User: The target, a Cro/CI family transcriptional regulator from Pseudomonadota, offers a helical surface rich in lysine and arginine, whose charged tips sit on greasy stems. How does a 94-residue minibinder accommodate both?

Target: MDKLLTYLNGLPKAERQDFVARCGTSEGYLRKAISMGQRIGEGLCIAIDRESGAAVRCEDIRPDVDWIYLRAPTAAQPKEQAHG

Starting binder: MSEENLSLRELAERAKRIFEAVIENGLEPLYEEVKRFAELAERIAKKTRDREVQELAHSMLAIAANYGGGEEKEKLAKQTAEAGREFAEDVLAR

Predicted starting complex, target first:
Amino acid sequence: MDKLLTYLNGLPKAERQDFVARCGTSEGYLRKAISMGQRIGEGLCIAIDRESGAAVRCEDIRPDVDWIYLRAPTAAQPKEQAHG
Amino acid sequence: MSEENLSLRELAERAKRIFEAVIENGLEPLYEEVKRFAELAERIAKKTRDREVQELAHSMLAIAANYGGGEEKEKLAKQTAEAGREFAEDVLAR
Repeated sequence: MDKLLTYLNGLPKAERQDFVARCGTSEGYLRKAISMGQRIGEGLCIAIDRESGAAVRCEDIRPDVDWIYLRAPTAAQPKEQAHG
Repeated sequence: MSEENLSLRELAERAKRIFEAVIENGLEPLYEEVKRFAELAERIAKKTRDREVQELAHSMLAIAANYGGGEEKEKLAKQTAEAGREFAEDVLAR
């Protein structure tokens, strides 16, 4: 989550407003989640990764999710990795 | 009481003063004011479904979460307060 905060703080106001709108969220929500250590949902993690141009990766936000498994082609990884 | 009926503009005016105080003086002396505003704004946002009131509440909660965290957390609180002030100013400029 430190990378997400650094990314937000590095954007000028207009770019922050555009970025959060493109992610379908708000600056206040993101700053609250970061400061309180709240879990950001997987869909929003994907949006942040995409809309930041991968400057902030899903792994930087939710290291507990097996993103490698989710990105793998189905043929290359035919079964789900079961982590509790 | 009568605070439960504050408008978005009235809340933005109060929020701006609190954000400015945090920027100038740090979170530690302002913690109770920040908490009290966040609780009030959350109640009003829930009642009115005003997403902009919710934004003010979220900004204050983000600030409050840094309390007692030392120099680095005070810096984060000020950064968050600067962002919150920008939002409050946009509301007031309408």

Expert: It starts with helix 3 lying along target G28 to M36, while acids on helix 4 meet target K13 and R16. All structures and binding effects here are computed, not measured. Each step mutates the template, the best binder so far.

User: Binder H58 packs against target G28, Y29 and K32, and A83 against target R31. What does H58→Y/A83→S do to engagement?

Expert: Probably strengthens it, and both mutations enter the template. Y58 keeps the same neighbours, while S83 adds hydrogen bonds to target E27 and R31. The larger ring, the new hydroxyl at 83, or both may help.

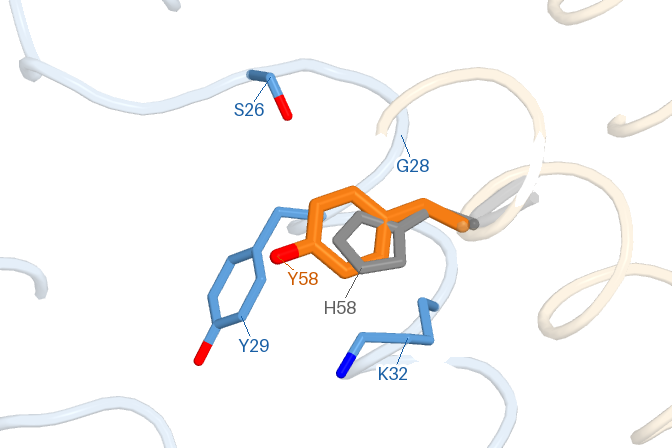
H58→Y beside target G28, Y29 and K32, with the old side chain gray, the new orange and the target blue. Throughout, dashed lines are the polar contacts of just the one model drawn; the discussion ignores those that don't recur across predictions.

User: S83 has those bonds, and binder D90 forms a salt bridge with target K13 and a hydrogen bond with Q17. Good or bad for binding: S83→D/D90→E?

Expert: Very bad, by prediction. No reliable binding arrangement emerges. An acid near target E27 or a longer reach at 90 could be responsible.

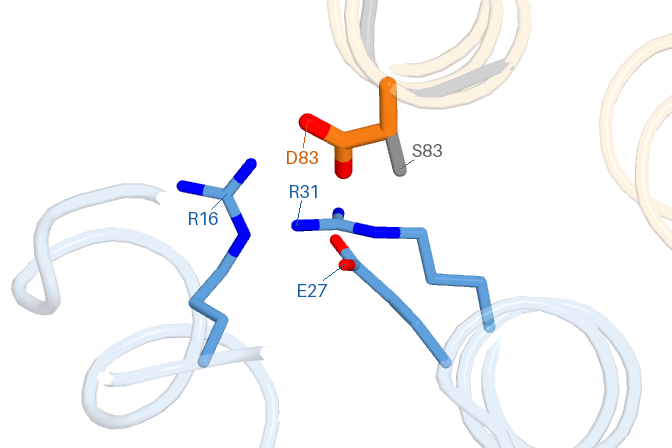
S83→D overlaid on the template's pose, with target R16, E27 and R31.

User: Binder A62 nestles against target R31 and K32, its backbone bonding to S35, which binder N66 only grazes. Which way does A62→D/N66→H shift affinity?

Expert: Sharply downward in the model, leaving the placement uncertain. Despite the positive neighbours, position 62 may be too cramped for a carboxylate, though H66 could also contribute.

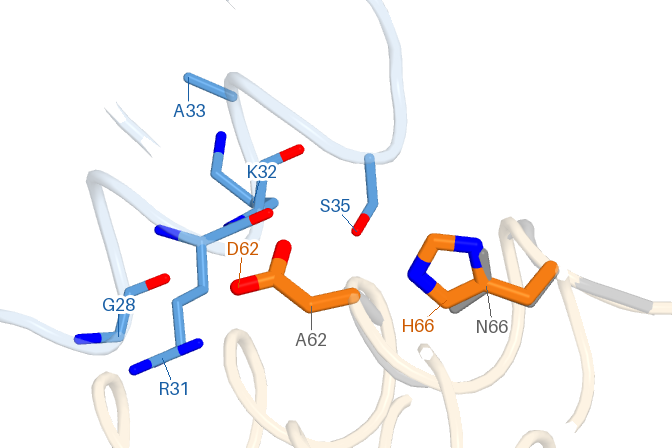
A62→D/N66→H overlaid on the template's pose, with target R31, K32 and S35.

User: Binder A65 rests on target S35 and M36, with N66 just brushing S35. What is your verdict on A65→T/N66→Q?

Expert: Strongly unfavourable, as computed, with no convincing complex. Branched threonine suits helices less than alanine and may crowd this patch, but its effect is inseparable from glutamine's.

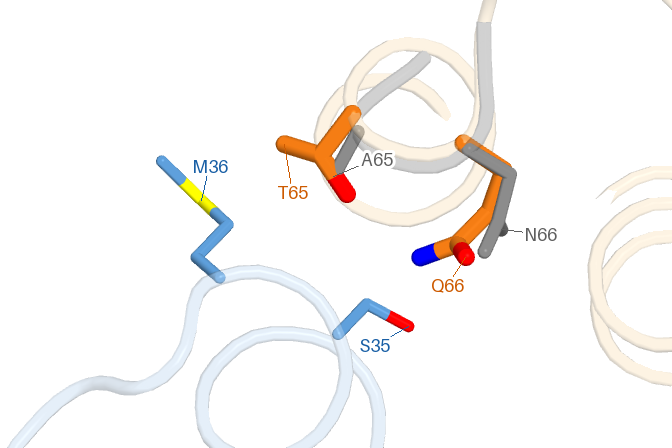
A65→T/N66→Q overlaid on the template's pose, with target S35 and M36.

User: Binder E86 touches target K13 and pairs with R16. If E86→N were the only difference, would binding stay the same?

Expert: No, it is predicted to fall steeply, and the binder finds no dependable position. Shorter and neutral, asparagine presumably cannot replace the salt bridge.

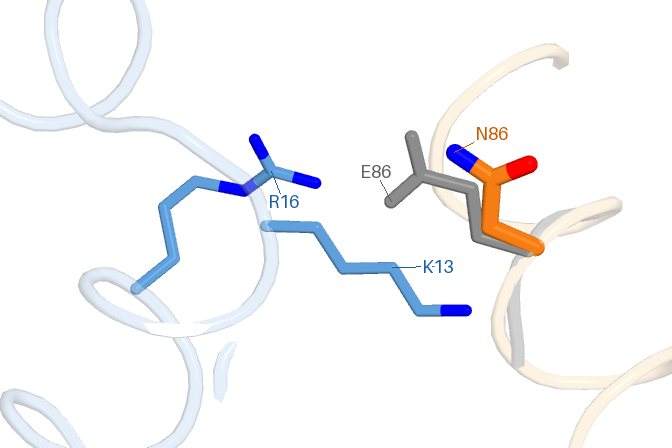
E86→N overlaid on the template's pose, with target K13 and R16.

User: Binder I23, in helix 1, has no consistent target contact, while E55 hydrogen-bonds to target S26 and the G28 backbone. Is I23→L/E55→D an upgrade?

Expert: Yes, a predicted upgrade, and both are carried forward. L23 also lacks steady contact, D55 keeps only the S26 bond, and S83 loses its bond to target E27. These contacts don't explain the gain, and neither mutation can be singled out.

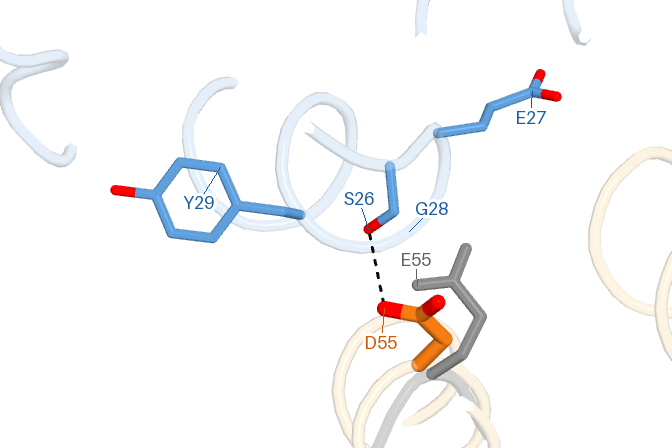
E55→D beside target S26, E27 and G28.

User: Binder Y58 covers target G28, Y29 and K32, and A62 sits against R31 and K32. What follows for engagement from Y58→W/A62→P?

Expert: Probably much weaker engagement, with no trustworthy pose. Proline breaks backbone hydrogen bonding and may distort helix 3; tryptophan may also be too bulky.

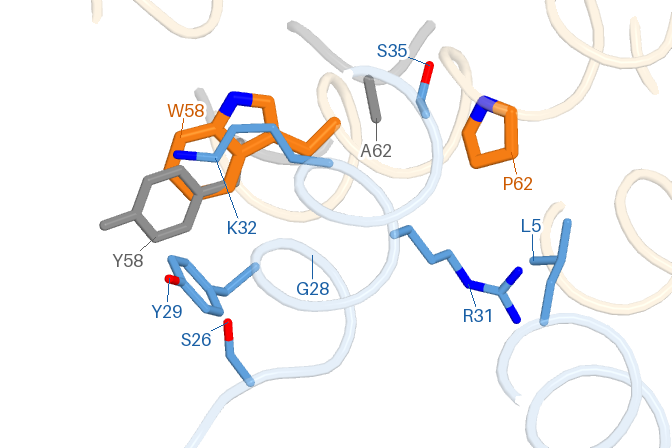
Y58→W/A62→P with target G28, Y29, R31, K32 and S35.

User: Binder D90 still holds target K13 and Q17. Is D90→E alone good or bad?

Expert: Very bad for modelled binding. E90 hardly reaches either partner. The charge is unchanged, so the extra methylene probably misplaces the carboxylate. That could also account for the earlier S83→D/D90→E result.

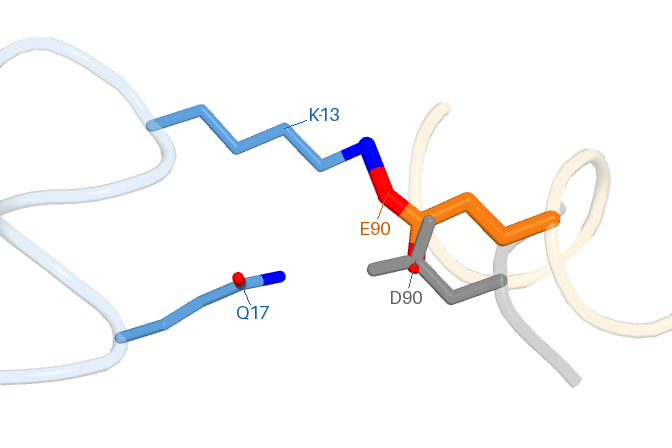
D90→E beside target K13 and Q17.

User: With Y58 on target G28, Y29 and K32, and D90 bound to K13 and Q17, where does Y58→R/D90→S send affinity?

Expert: Affinity likely drops a long way, and the binding mode is unresolved. Arginine brings positive charge near target K32, while serine cannot form a salt bridge. Either might suffice.

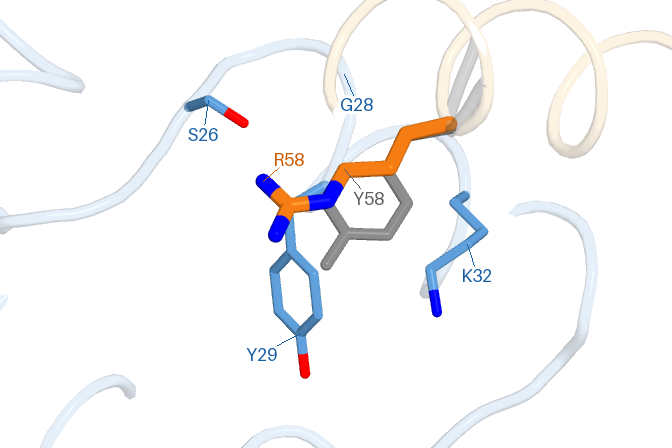
Y58→R overlaid on the template's pose, with target G28, Y29 and K32.

User: Binder D55 hydrogen-bonds to target S26. How do you judge D55→Q?

Expert: Highly unfavourable in the prediction, without a credible docked structure. Both glutamate and aspartate support that bond, so charge may matter here, with a neutral amide making a poorer acceptor.

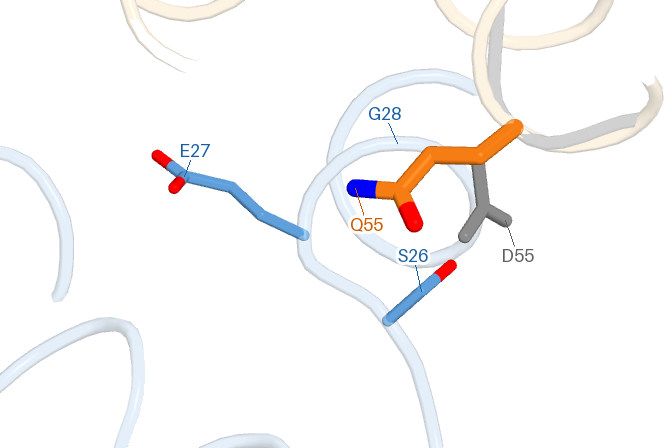
D55→Q overlaid on the template's pose, with target S26, E27 and G28.

User: Binder S59, in helix 3, scarcely meets target G28. Would binding be unchanged with S59→Y?

Expert: No, it is expected to increase, and Y59 joins the template. The ring packs against target E27, G28 and R31, although binder T80 loses its packing on R31. Glycine's lack of a side chain probably leaves room for a broad ring.

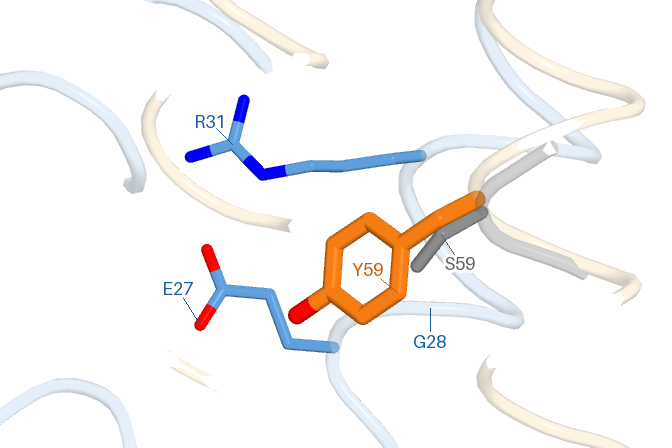
S59→Y beside target E27, G28 and R31.

User: Y59 now spans those target residues. Is Y59→Q an upgrade?

Expert: No, a large predicted downgrade. Q59 contacts only target G28. Binder D55 gains a bond to the G28 backbone and T80 returns to target R31, but these apparently cannot replace the ring's coverage.

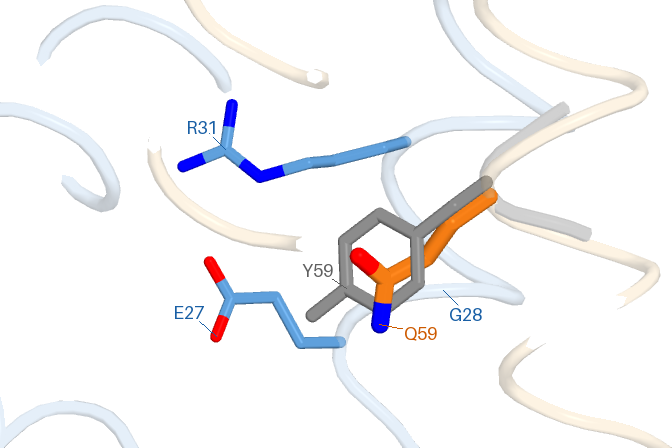
Y59→Q beside target E27, G28 and R31.

User: Binder N66 skims target S35. In this template S83 bonds to both target E27 and R31, and packs on R31. How does N66→H/S83→D affect engagement?

Expert: It probably weakens greatly. H66 packs and hydrogen-bonds with target S35, and D83 forms salt bridges with target R16 and R31, but also approaches the negative E27. Repulsion may outweigh the additions, though neither mutation is tested alone.

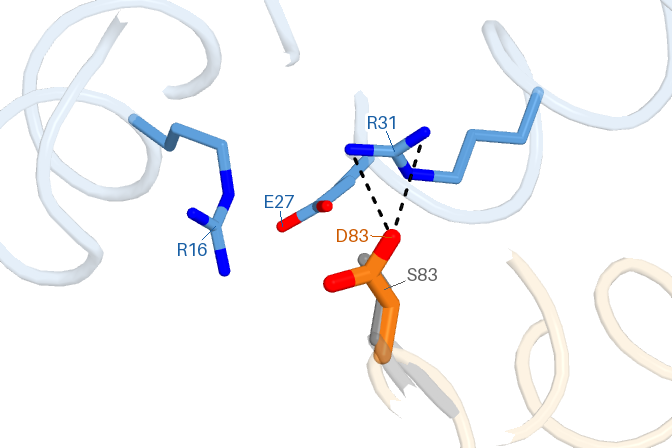
S83→D beside target R16, E27 and R31.

User: Binder Y59 lies over target E27, G28 and R31, and E86 pairs with target R16. Good or bad: Y59→H/E86→W?

Expert: Bad, the model suggests. H59 keeps target E27 and G28 but misses R31, and W86 trades the salt bridge for packing on target K13 and Q17. Binder D90's salt bridge and hydrogen bonds from A62 and S83 also disappear. New contacts from D55, L76 and T80 seemingly fail to compensate.

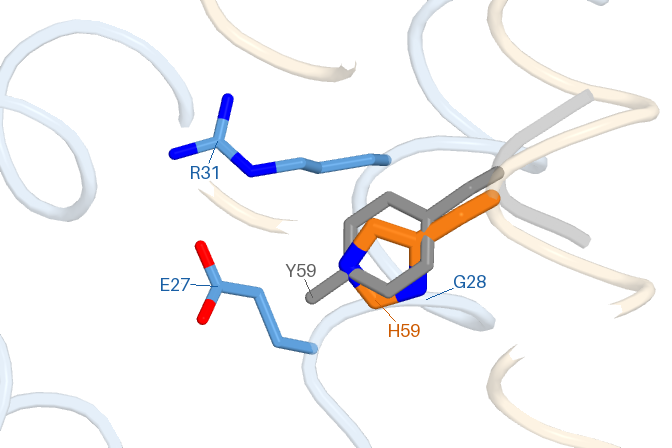
Y59→H beside target E27, G28 and R31.

User: Y59 has that same footprint, and binder L76, in helix 4, is at the fringe of target L5. Which direction does affinity take with Y59→Q/L76→Y?

Expert: Steeply downward, as modelled. Y76 packs on target L5, but Q59 again reaches only G28. Binder D55 and T80 regain contacts, while S83 lets go of target R31. Since Y59→Q alone is also damaging, losing that ring is the likely cause.

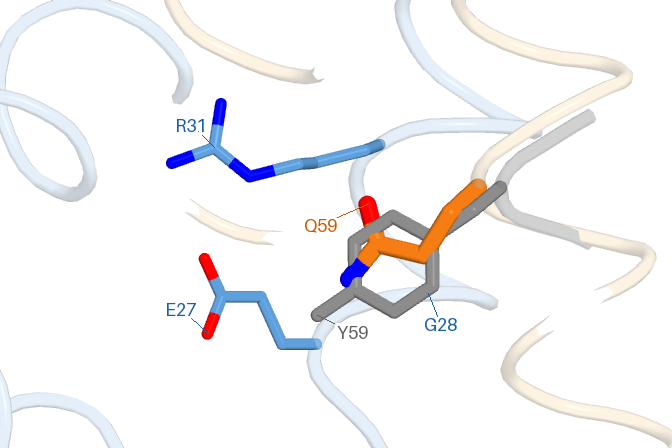
Y59→Q beside target E27, G28 and R31.

User: Binder A62 fits against target R31 and K32 and bonds through its backbone to S35, while T80 barely meets R31. Your verdict on A62→T/T80→S?

Expert: Strongly unfavourable for computed binding, with no well-defined complex. Every larger residue tried at 62 accompanies a steep drop, suggesting little room there, though each comes with another mutation.

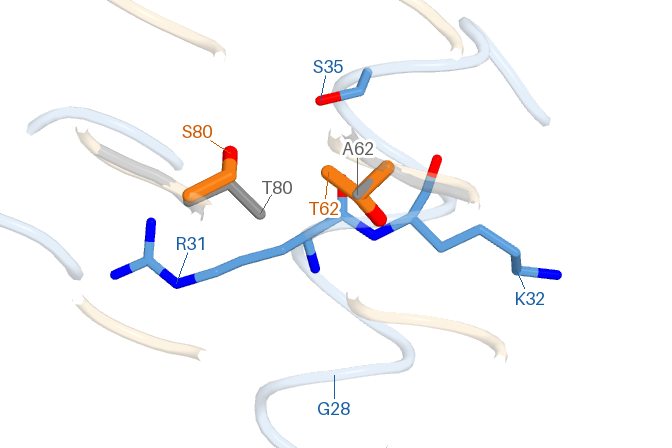
A62→T/T80→S overlaid on the template's pose, with target R31, K32 and S35.

User: Which design comes out best, and what does this target want?

Expert: The best carries I23→L/E55→D/H58→Y/S59→Y/A83→S. It is predicted to bind far better than the start, with a confidently modelled interface.

Final binder: MSEENLSLRELAERAKRIFEAVLENGLEPLYEEVKRFAELAERIAKKTRDREVQDLAYYMLAIAANYGGGEEKEKLAKQTAESGREFAEDVLAR

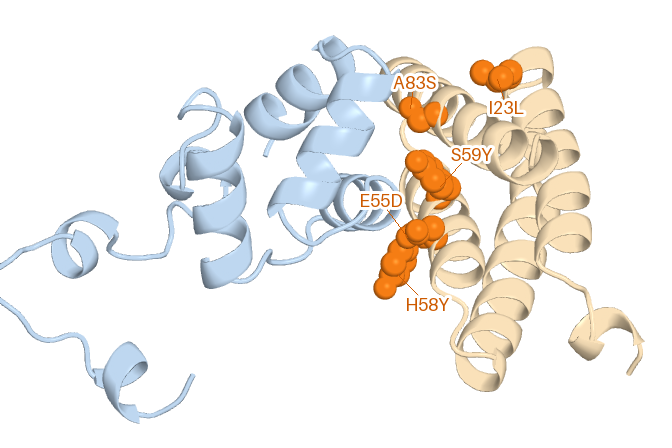
The whole final complex, target pale blue and binder pale orange, with side chains that differ from the start as orange spheres.

On binder helix 3, the predictions favour an acid at 55 for target S26, and tyrosines at 58 and 59 around target G28, reaching K32 and R31 respectively. L61 packs on target K32, while small alanines at 62 and 65 fit against target R31, K32, S35 and M36. On helix 4, they favour neutral S83 between target E27 and R31, E86 for target R16, and the short acid D90 for target K13 and Q17.

The clearest things to avoid are neutral amides at 55, 59 or 86 and a longer acid at 90. Larger residues at 62 or 65 and an acid at 83 also look risky, though that evidence comes only from paired mutations.